# Substitutions in an antibody Fv directed at ribosomal protein uL22

The target is bacterial large ribosomal subunit protein uL22: MEAKASAKFVRISPLKARQVVDLIRGKSVEEAMITLKFTAHKASPIVEKVLKSAVANAEHNYDMSTDSLYISCATVDQGPSIKRFKPRAMGRADGITKKTSHITITVAER

The starting Fv, numbered sequentially along each chain, is: VH: EVQLVQSGAEVKKPGSSVKVSCKASGGYFNILYISWVRQAPGQGLEWMGGIILSNGATNYAQKFQGRVTITADESTSTAYMELSSLRSEDTAVYYCARTIKRPGGPPSWIASWGQGTLVTVSS VL: NFMLTQPHSVSESPGKTVTISCTRSSGSIDSNNVLWYQQRPGSAPTTVIYRNDKRPSGVPDRFSGSIDSSSNSASLTISGLKTEDEADYYCQSNDDSLNAMVFGGGTKLTVL

Modelled complex:
């Protein structure tokens, strides 16, 4: 029995988001929260919010105890890319690509 | 992990009211529902009611409907229970409790308990 | 609504096993989860079993919960009894129609 939550279309590249998500996979939810609070990374607050939502779903939908929860699965999927153009001299525009991510955290009781 | 700290013991006269506070602190996750449970000396546990902290929605045990008022301040994670028209049989230890509740369902179970507040009602 | 009936007291020697029953008076014990709380003298209760047979973190595995649908009851079993297990034990369930928690009357466990 598992509970999960996701954040879709996060404006962080999948490679960078995985740096944070990989730190918490397999940890208890309390250890994961401590790790996230002391990890200075753009993705940490977003991953923290997803983890809190997954825990809330576990308690509210399945009567799970937070004290017994661990992160059974944590993934980052590539979302759609967002293209931007910068105006340039001589009327040309440069293309830039911003990658997005879908972050999913699944928790279970031990 | 989460601690529930209640206000101190009170001595009250019959006919008066008492208001007990319950502050949640510590822990990394939100508290969504707080119950109040009382225990008269030498007696068992009796559920009085509870409150959803985010929206203030309450539900009360039928026995206490009309005499109990439960309120909350979400910004301080504090719940309050006020019991009016006190009688000697209201002498009890009053507990607040972090309670798990499914949306649309009854309060399910207590994950953690406050330390209790003794309310003594005597002439 | 329904009541949960527990024996008033049980006793057993250190190292032995004790079982405390909790019988539901109407409706099925299977309709809602059963919880168990331990209360040592002078202290607030603590949760020892949730969701019929699950232990919160920190509760020893010598505490176990079970459901018997045929007798419409739940049981708390404590093996390897220790003197610190001497306490009052309450079962609890829920009443959907009253939107309420229902506690059993409590059982005093004496460890002799």
């Amino acid at each position: 029995m598992e509970a999960k939550a996701s954040a879709k279309f996060v404006r962080i590249s999948p490679l960078k988001a995985r740096q944070v998500v990989d730190l918490i996979r397999g940890k208890s939810v309390e250890e994961a929260m401590i790790t996230l609070k002391f990890t200075a990374h753009k993705a940490s607050p977003i991953v923290e919010k997803v983890l809190k939502s997954a825990v809330a779903n576990a308690e509210h939908n399945y009567d799970m105890s937070t004290d017994s929860l661990y992160i059974s699965c944590a993934t980052v999927d590539q979302g759609p890319s967002i293209k931007r153009f910068k105006p340039r001299a001589m009327g040309r525009a440069d293309g830039i690509t911003k990658k997005t991510s879908h972050i999913t955290i699944t928790v279970a009781e031990r | 992990e989460v601690q529930l700290v209640q206000s101190g013991a009170e001595v009250k006269k019959p006919g008066s009211s008492v208001k007990v506070s319950c502050k949640a602190s510590g822990g990394y996750f939100n508290i969504l529902y707080i119950s109040w449970v009382r225990q008269a000396p030498g007696q068992g546990l009796e559920w009085m009611g509870g409150i959803i902290l985010s929206n203030g929605a309450t539900n009360y045990a039928q026995k206490f409907q009309g005499r109990v008022t439960i309120t909350a301040d979400e910004s301080t994670s504090t719940a309050y229970m006020e019991l009016s028209s006190l009688r000697s049989e209201d002498t009890a230890v009053y507990y607040c409790a972090r309670t798990i509740k499914r949306p649309g369902g009854p309060p399910s179970w207590i994950a953690s308990w406050g330390q209790g507040t003794l309310v003594t009602v005597s002439s | 609504n329904f009541m949960l009936t527990q024996p008033h007291s049980v006793s057993e020697s250190p190292g032995k096993t004790v079982t405390i029953s909790c019988t539901r008076s109407s409706g099925s014990i299977d309709s809602n989860n059963v919880l168990w709380y331990q209360q040592r003298p002078g202290s607030a209760p603590t949760t020892v079993i949730y969701r019929n047979d699950k232990r919160p973190s920190g509760v020893p595995d010598r505490f176990s919960g079970s459901i018997d649908s045929s007798s419409n009851s739940a049981s708390l079993t404590i093996s390897g009894l220790k003197t610190e297990d001497e306490a009052d034990y309450y079962c609890q369930s829920n009443d959907d129609s009253l939107n309420a928690m229902v506690f059993g009357g409590g059982t005093k466990l004496t460890v002799l």

All structures and effects on binding are computed, not measured, and reflect a structure prediction model's assessment of the interface.

1. Light R51H + light P56I greatly reduces predicted binding. In the parent sequence, light R51 forms a salt bridge with target E109 and a hydrogen bond to the backbone of target D63, while light P56 only grazes target S68. The variant cannot be placed reliably, but a shorter, mostly neutral histidine probably cannot replace the arginine.

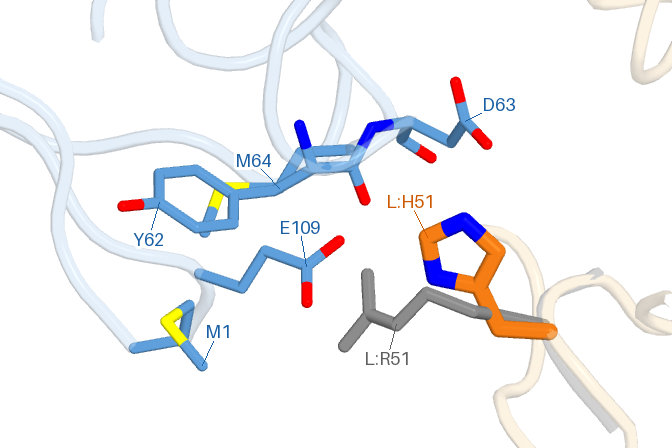
Light R51H near target D63 and E109, with the old side chain gray, the new one orange and target residues blue. These views use one predicted model apiece and draw its polar contacts as dashes; only those that persist from model to model count as bonds in the text.

2. With heavy I100R + light R51I, predicted affinity decreases sharply. Heavy I100 originally rests against target E59. Arginine might seem to suit that acidic neighbor, but no dependable complex emerges. Isoleucine also lacks the charge that light R51 offers target E109, so either substitution could be responsible.

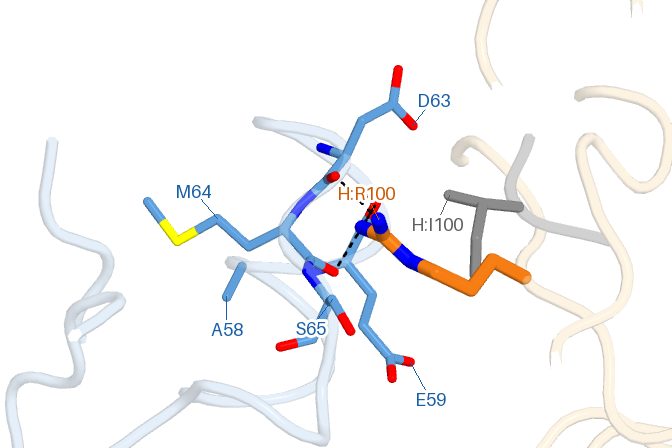
Heavy I100R beside target E59 and D63.

3. Heavy W109I + light Y50L is predicted to be severely damaging. Heavy W109 lies against target D63 and S65, while light Y50 covers target M64 and S65 and hydrogen bonds to target E109. The new contacts are uncertain, although aliphatic replacements offer neither the broad faces nor the hydrogen-bonding groups of these rings.

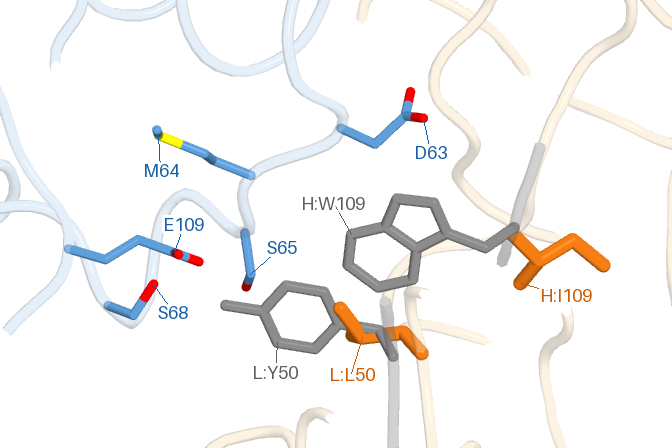
Heavy W109I + light Y50L near target D63, M64, S65 and E109.

4. Heavy L32H + heavy W109N is expected to hurt binding badly. Heavy L32 contacts target H60 in the parent sequence, and the variant has no trustworthy placement. Asparagine can hydrogen bond but would probably cover much less of target D63 and S65 than tryptophan does. The histidine's effect cannot be separated from this.

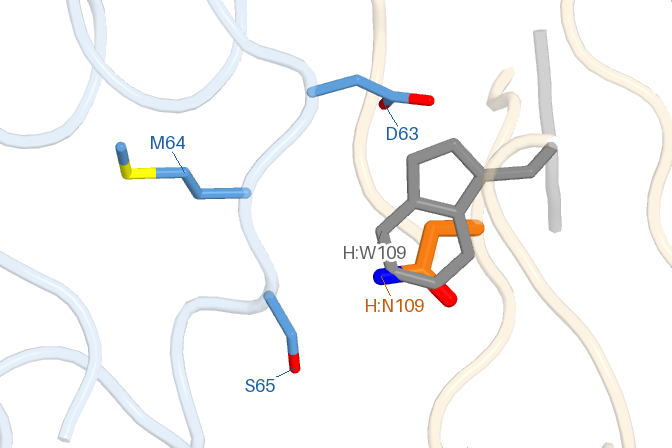
Heavy W109N beside target D63, M64 and S65.

5. Predicted binding is much reduced by heavy I100T + heavy K101I. Threonine offers less nonpolar surface to target E59. Heavy K101 bonds to target H60 through its own backbone, which isoleucine could also do, but losing positive charge near an acidic surface may matter. Without a reliable model of the complex, both explanations remain tentative.

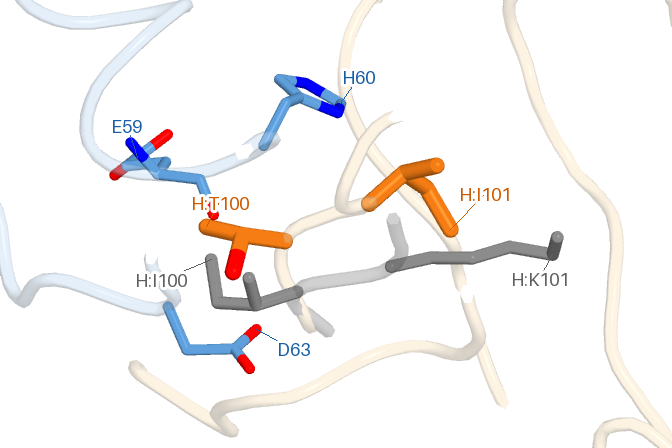
Heavy I100T + heavy K101I, overlaid on the parent pose, near target E59, H60 and D63.

6. Heavy F29L + heavy S108G causes a large decrease in predicted affinity. Heavy F29 nestles among target V29, M33, K52, V55 and T66, a largely nonpolar patch, and heavy S108 hydrogen bonds to target D63. The variant's arrangement is unresolved; leucine may fill the patch less well, and glycine removes a hydroxyl while possibly loosening the loop.

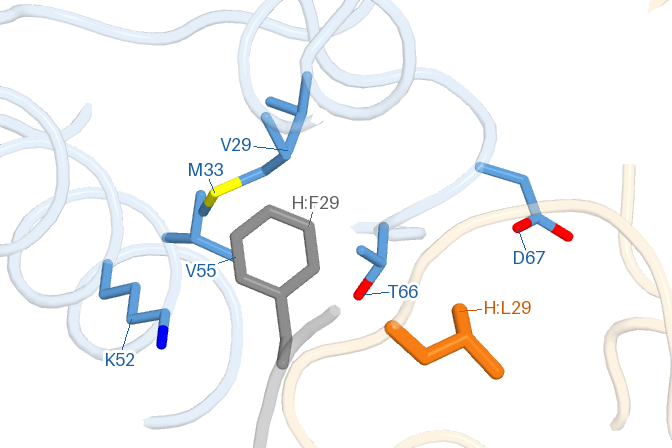
Heavy F29L among target V29, M33, K52, V55 and T66.

7. Heavy F29Y + heavy W109Y is predicted to be highly damaging. Both positions stay aromatic, yet the model finds no convincing fit. A hydroxyl may be unwelcome near target V29 and V55, or the smaller ring may fail to reproduce tryptophan's contact with target D63 and S65.

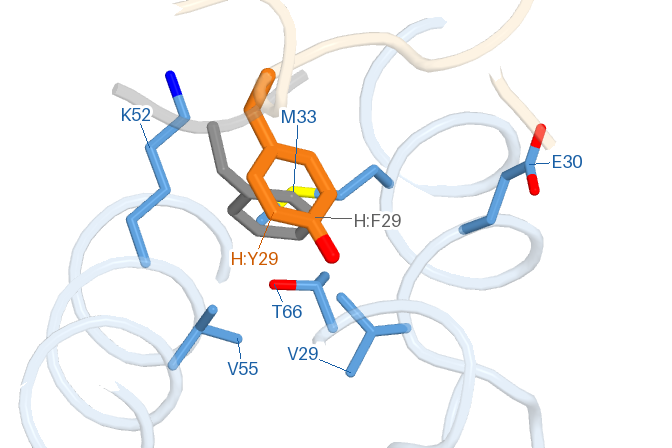
Heavy F29Y near target V29, M33 and V55.

8. For heavy F29I + heavy I100Y, predicted binding is strongly reduced. A branched side chain replaces the ring beside target M33 and V55, and the reverse happens beside target E59. No new contacts can be assigned with confidence, but the result suggests that shape matters as well as hydrophobicity.

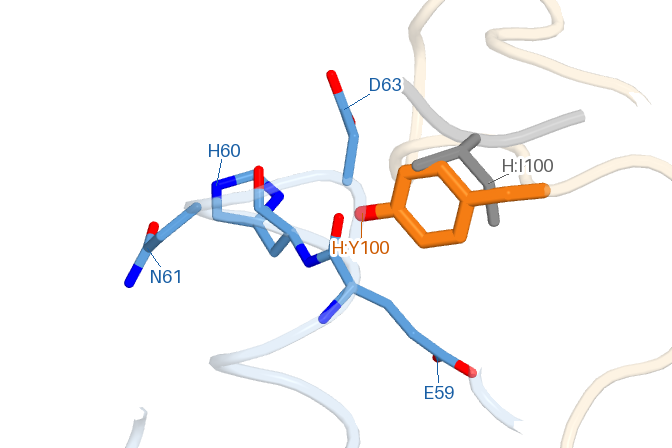
Heavy I100Y near target E59, H60 and D63.

9. Light N33R + light Y50N is expected to hurt substantially. Light N33 only brushes target D63, and although arginine could in principle pair with it, no credible complex supports this. Asparagine at light 50 probably gives up the ring's packing against target M64 and S65 and its reach to target E109.

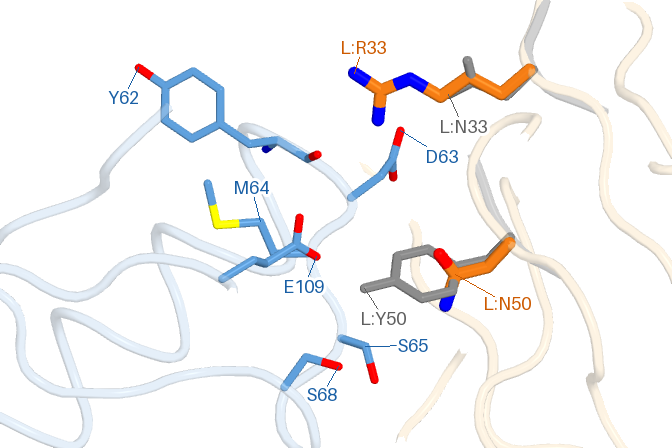
Light N33R + light Y50N, overlaid on the parent pose, near target D63, M64, S65 and E109.

10. Predicted affinity decreases with heavy F29V + heavy L32S. Both side chains shrink, presumably withdrawing surface from the target's nonpolar patch and from target H60. The binding geometry is again uncertain, so contacts cannot explain why this loss is milder than the earlier ones.

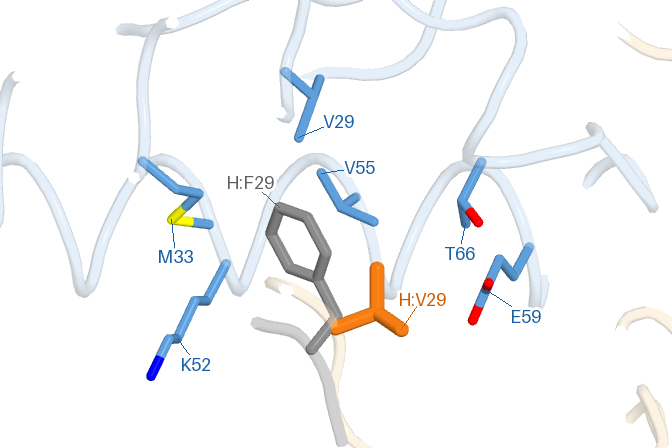
Heavy F29V near target V29, M33, K52 and V55.

11. With heavy R98K + light P56R, predicted affinity increases. Heavy K98 keeps the salt bridge to target E59. Where proline hardly reached target S68, light R56 hydrogen bonds to target S65 and forms a salt bridge with target D67. These bonds plausibly explain the gain, although neither substitution is tested alone. Elsewhere, heavy I31 meets target H60, heavy Y28 loses target I34, and heavy F29 loses target V29 and M33. Both substitutions enter the parent sequence.

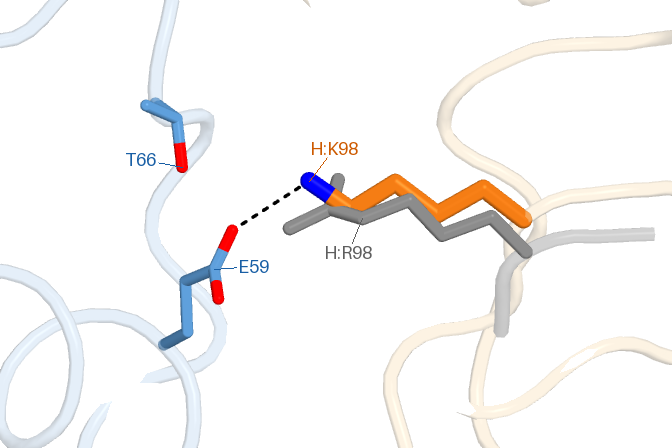
Heavy R98K near target E59 and T66.

12. Heavy I100W + heavy S108F greatly reduces predicted binding relative to the new parent sequence. Bulky rings replace the isoleucine against target E59 and the serine bonded to target D63. Crowding and a lost hydrogen bond are reasonable inferences, though the variant cannot be positioned with any certainty.

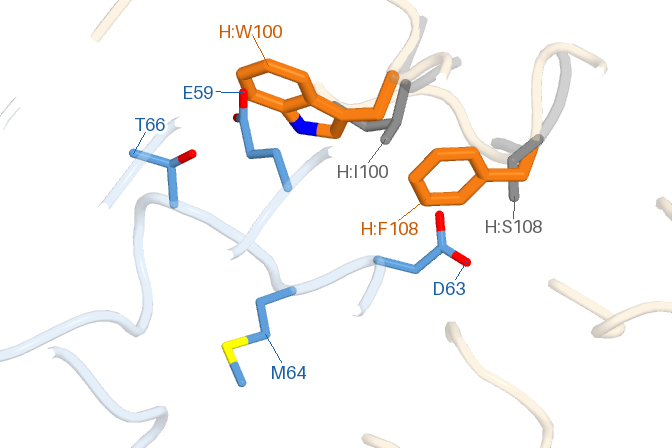
Heavy I100W + heavy S108F, overlaid on the parent pose, near target E59 and D63.

13. Heavy P103H + light Y50H is predicted to be advantageous. Heavy H103 lies against target H60, which proline scarcely touched. Light H50 gives up target E109 but stays against target M64 and S65, and it bonds to the backbone of target D63 as light R51 loses that bond. Heavy Y28 regains target I34 and heavy F29 regains target V29, while heavy I31 leaves target H60 and heavy E1 approaches the like-charged target E30. The gain cannot be assigned to either substitution, and both are carried forward.

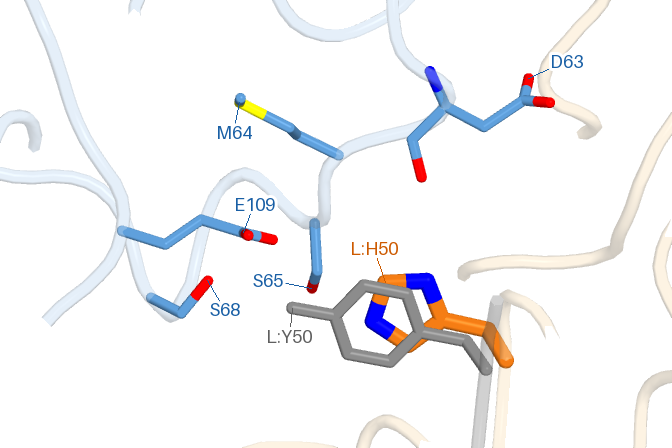
Light Y50H near target D63, M64, S65 and E109.

14. Predicted affinity decreases steeply with heavy Y28R + light R56K. Heavy R28 gains a salt bridge to target E30 and still touches target M33 and I34, but loses target K37, whose positive charge may repel it. Light K56 keeps the salt bridge to target D67 but loses the hydrogen bond to target S65. An added charge pair apparently does not compensate for these losses.

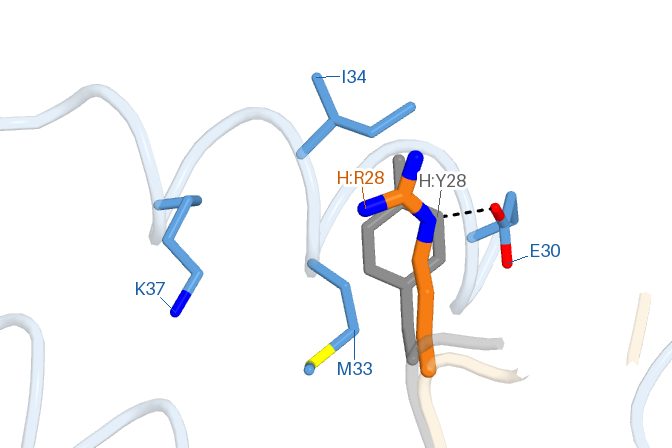
Heavy Y28R beside target E30, M33, I34 and K37.

15. Heavy R102T + light H50F is expected to hurt. Heavy T102 touches target H60 but lacks arginine's salt bridge to target D63 and hydrogen bond to the backbone of target N61. Light F50 keeps target S65 while losing target M64 and the bond to the target D63 backbone. Light R51 recovers that bond and heavy I100 reaches target D63, yet the lost polar contacts probably count for more.

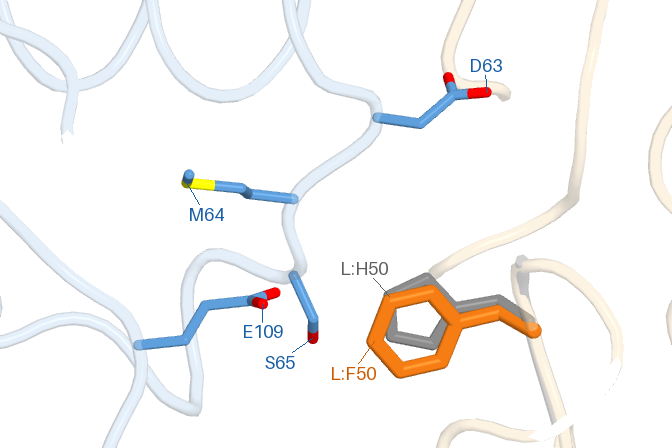
Light H50F near target D63, M64, S65 and E109.

16. Predicted binding is essentially unchanged by heavy L32F + light S57G. Phenylalanine contacts target H60 as leucine did, and light G57 exchanges serine's packing against target D67 for a hydrogen bond from its own backbone. Keeping the same partners may explain the tolerance. The parent sequence stays as it is.

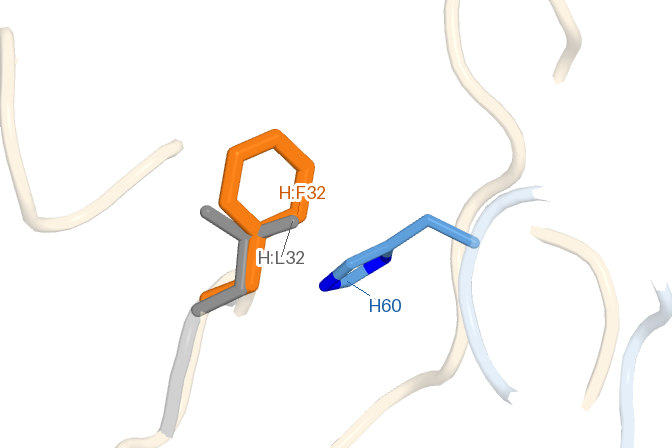
Heavy L32F beside target H60.

17. Heavy L32Y + light H50Y improves predicted binding. Heavy Y32 maintains contact with target H60. The restored light Y50 again packs against and hydrogen bonds to target E109, while light R51 takes back the bond to the target D63 backbone and touches target M1. Heavy E1 no longer sits near target E30. Because the opposite exchange at light 50 also accompanied a gain in trial 13, tyrosine's advantage over histidine is not established. Both substitutions are kept.

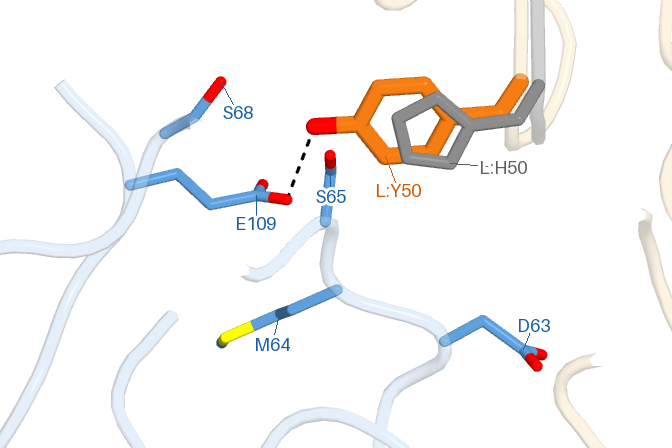
Light H50Y near target D63, M64, S65 and E109.

The best design of the series carries heavy L32Y + heavy R98K + heavy P103H + light P56R. Its interface is modelled with confidence, and its predicted binding is greatly improved over the start.

Its sequence is: VH: EVQLVQSGAEVKKPGSSVKVSCKASGGYFNIYYISWVRQAPGQGLEWMGGIILSNGATNYAQKFQGRVTITADESTSTAYMELSSLRSEDTAVYYCAKTIKRHGGPPSWIASWGQGTLVTVSS VL: NFMLTQPHSVSESPGKTVTISCTRSSGSIDSNNVLWYQQRPGSAPTTVIYRNDKRRSGVPDRFSGSIDSSSNSASLTISGLKTEDEADYYCQSNDDSLNAMVFGGGTKLTVL

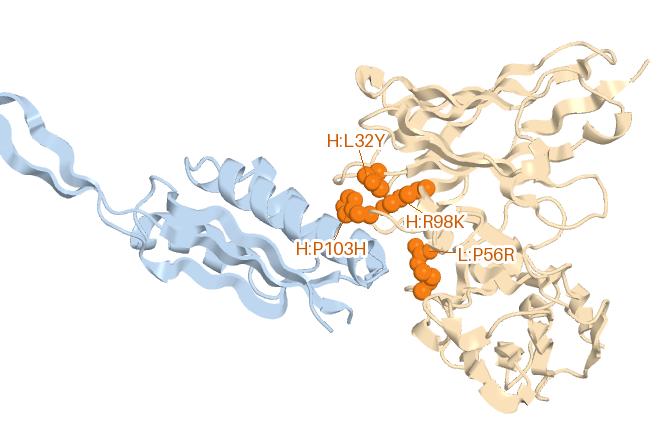
The final complex, with the target pale blue, the binder pale orange and side chains that differ from the start as orange spheres.

The predictions favor a binder that meets this target's acidic residues with positive side chains: lysine or arginine at heavy 98 for target E59, and arginines at heavy 102, light 51 and light 56 for target D63, E109 and D67, respectively. They favor aromatic packing from heavy Y28 along the target helix bearing E30 to K37, from heavy F29 in the patch around target M33 and V55, and from heavy W109 over target D63 and S65. Light 50 suits a ring that can hydrogen bond, either tyrosine or histidine. Near target H60, tyrosine at heavy 32 and histidine at heavy 103 are accommodated, while heavy I100, K101 and S108 are best retained.

Because the substitutions come in pairs, advice on any single position is provisional. The predictions argue against replacing heavy F29 or W109, even with similar residues, against bulky side chains at heavy 100 and 108, and against removing the charge at heavy 102 or light 51. They also disfavor trading the ring at heavy 28 for a salt bridge.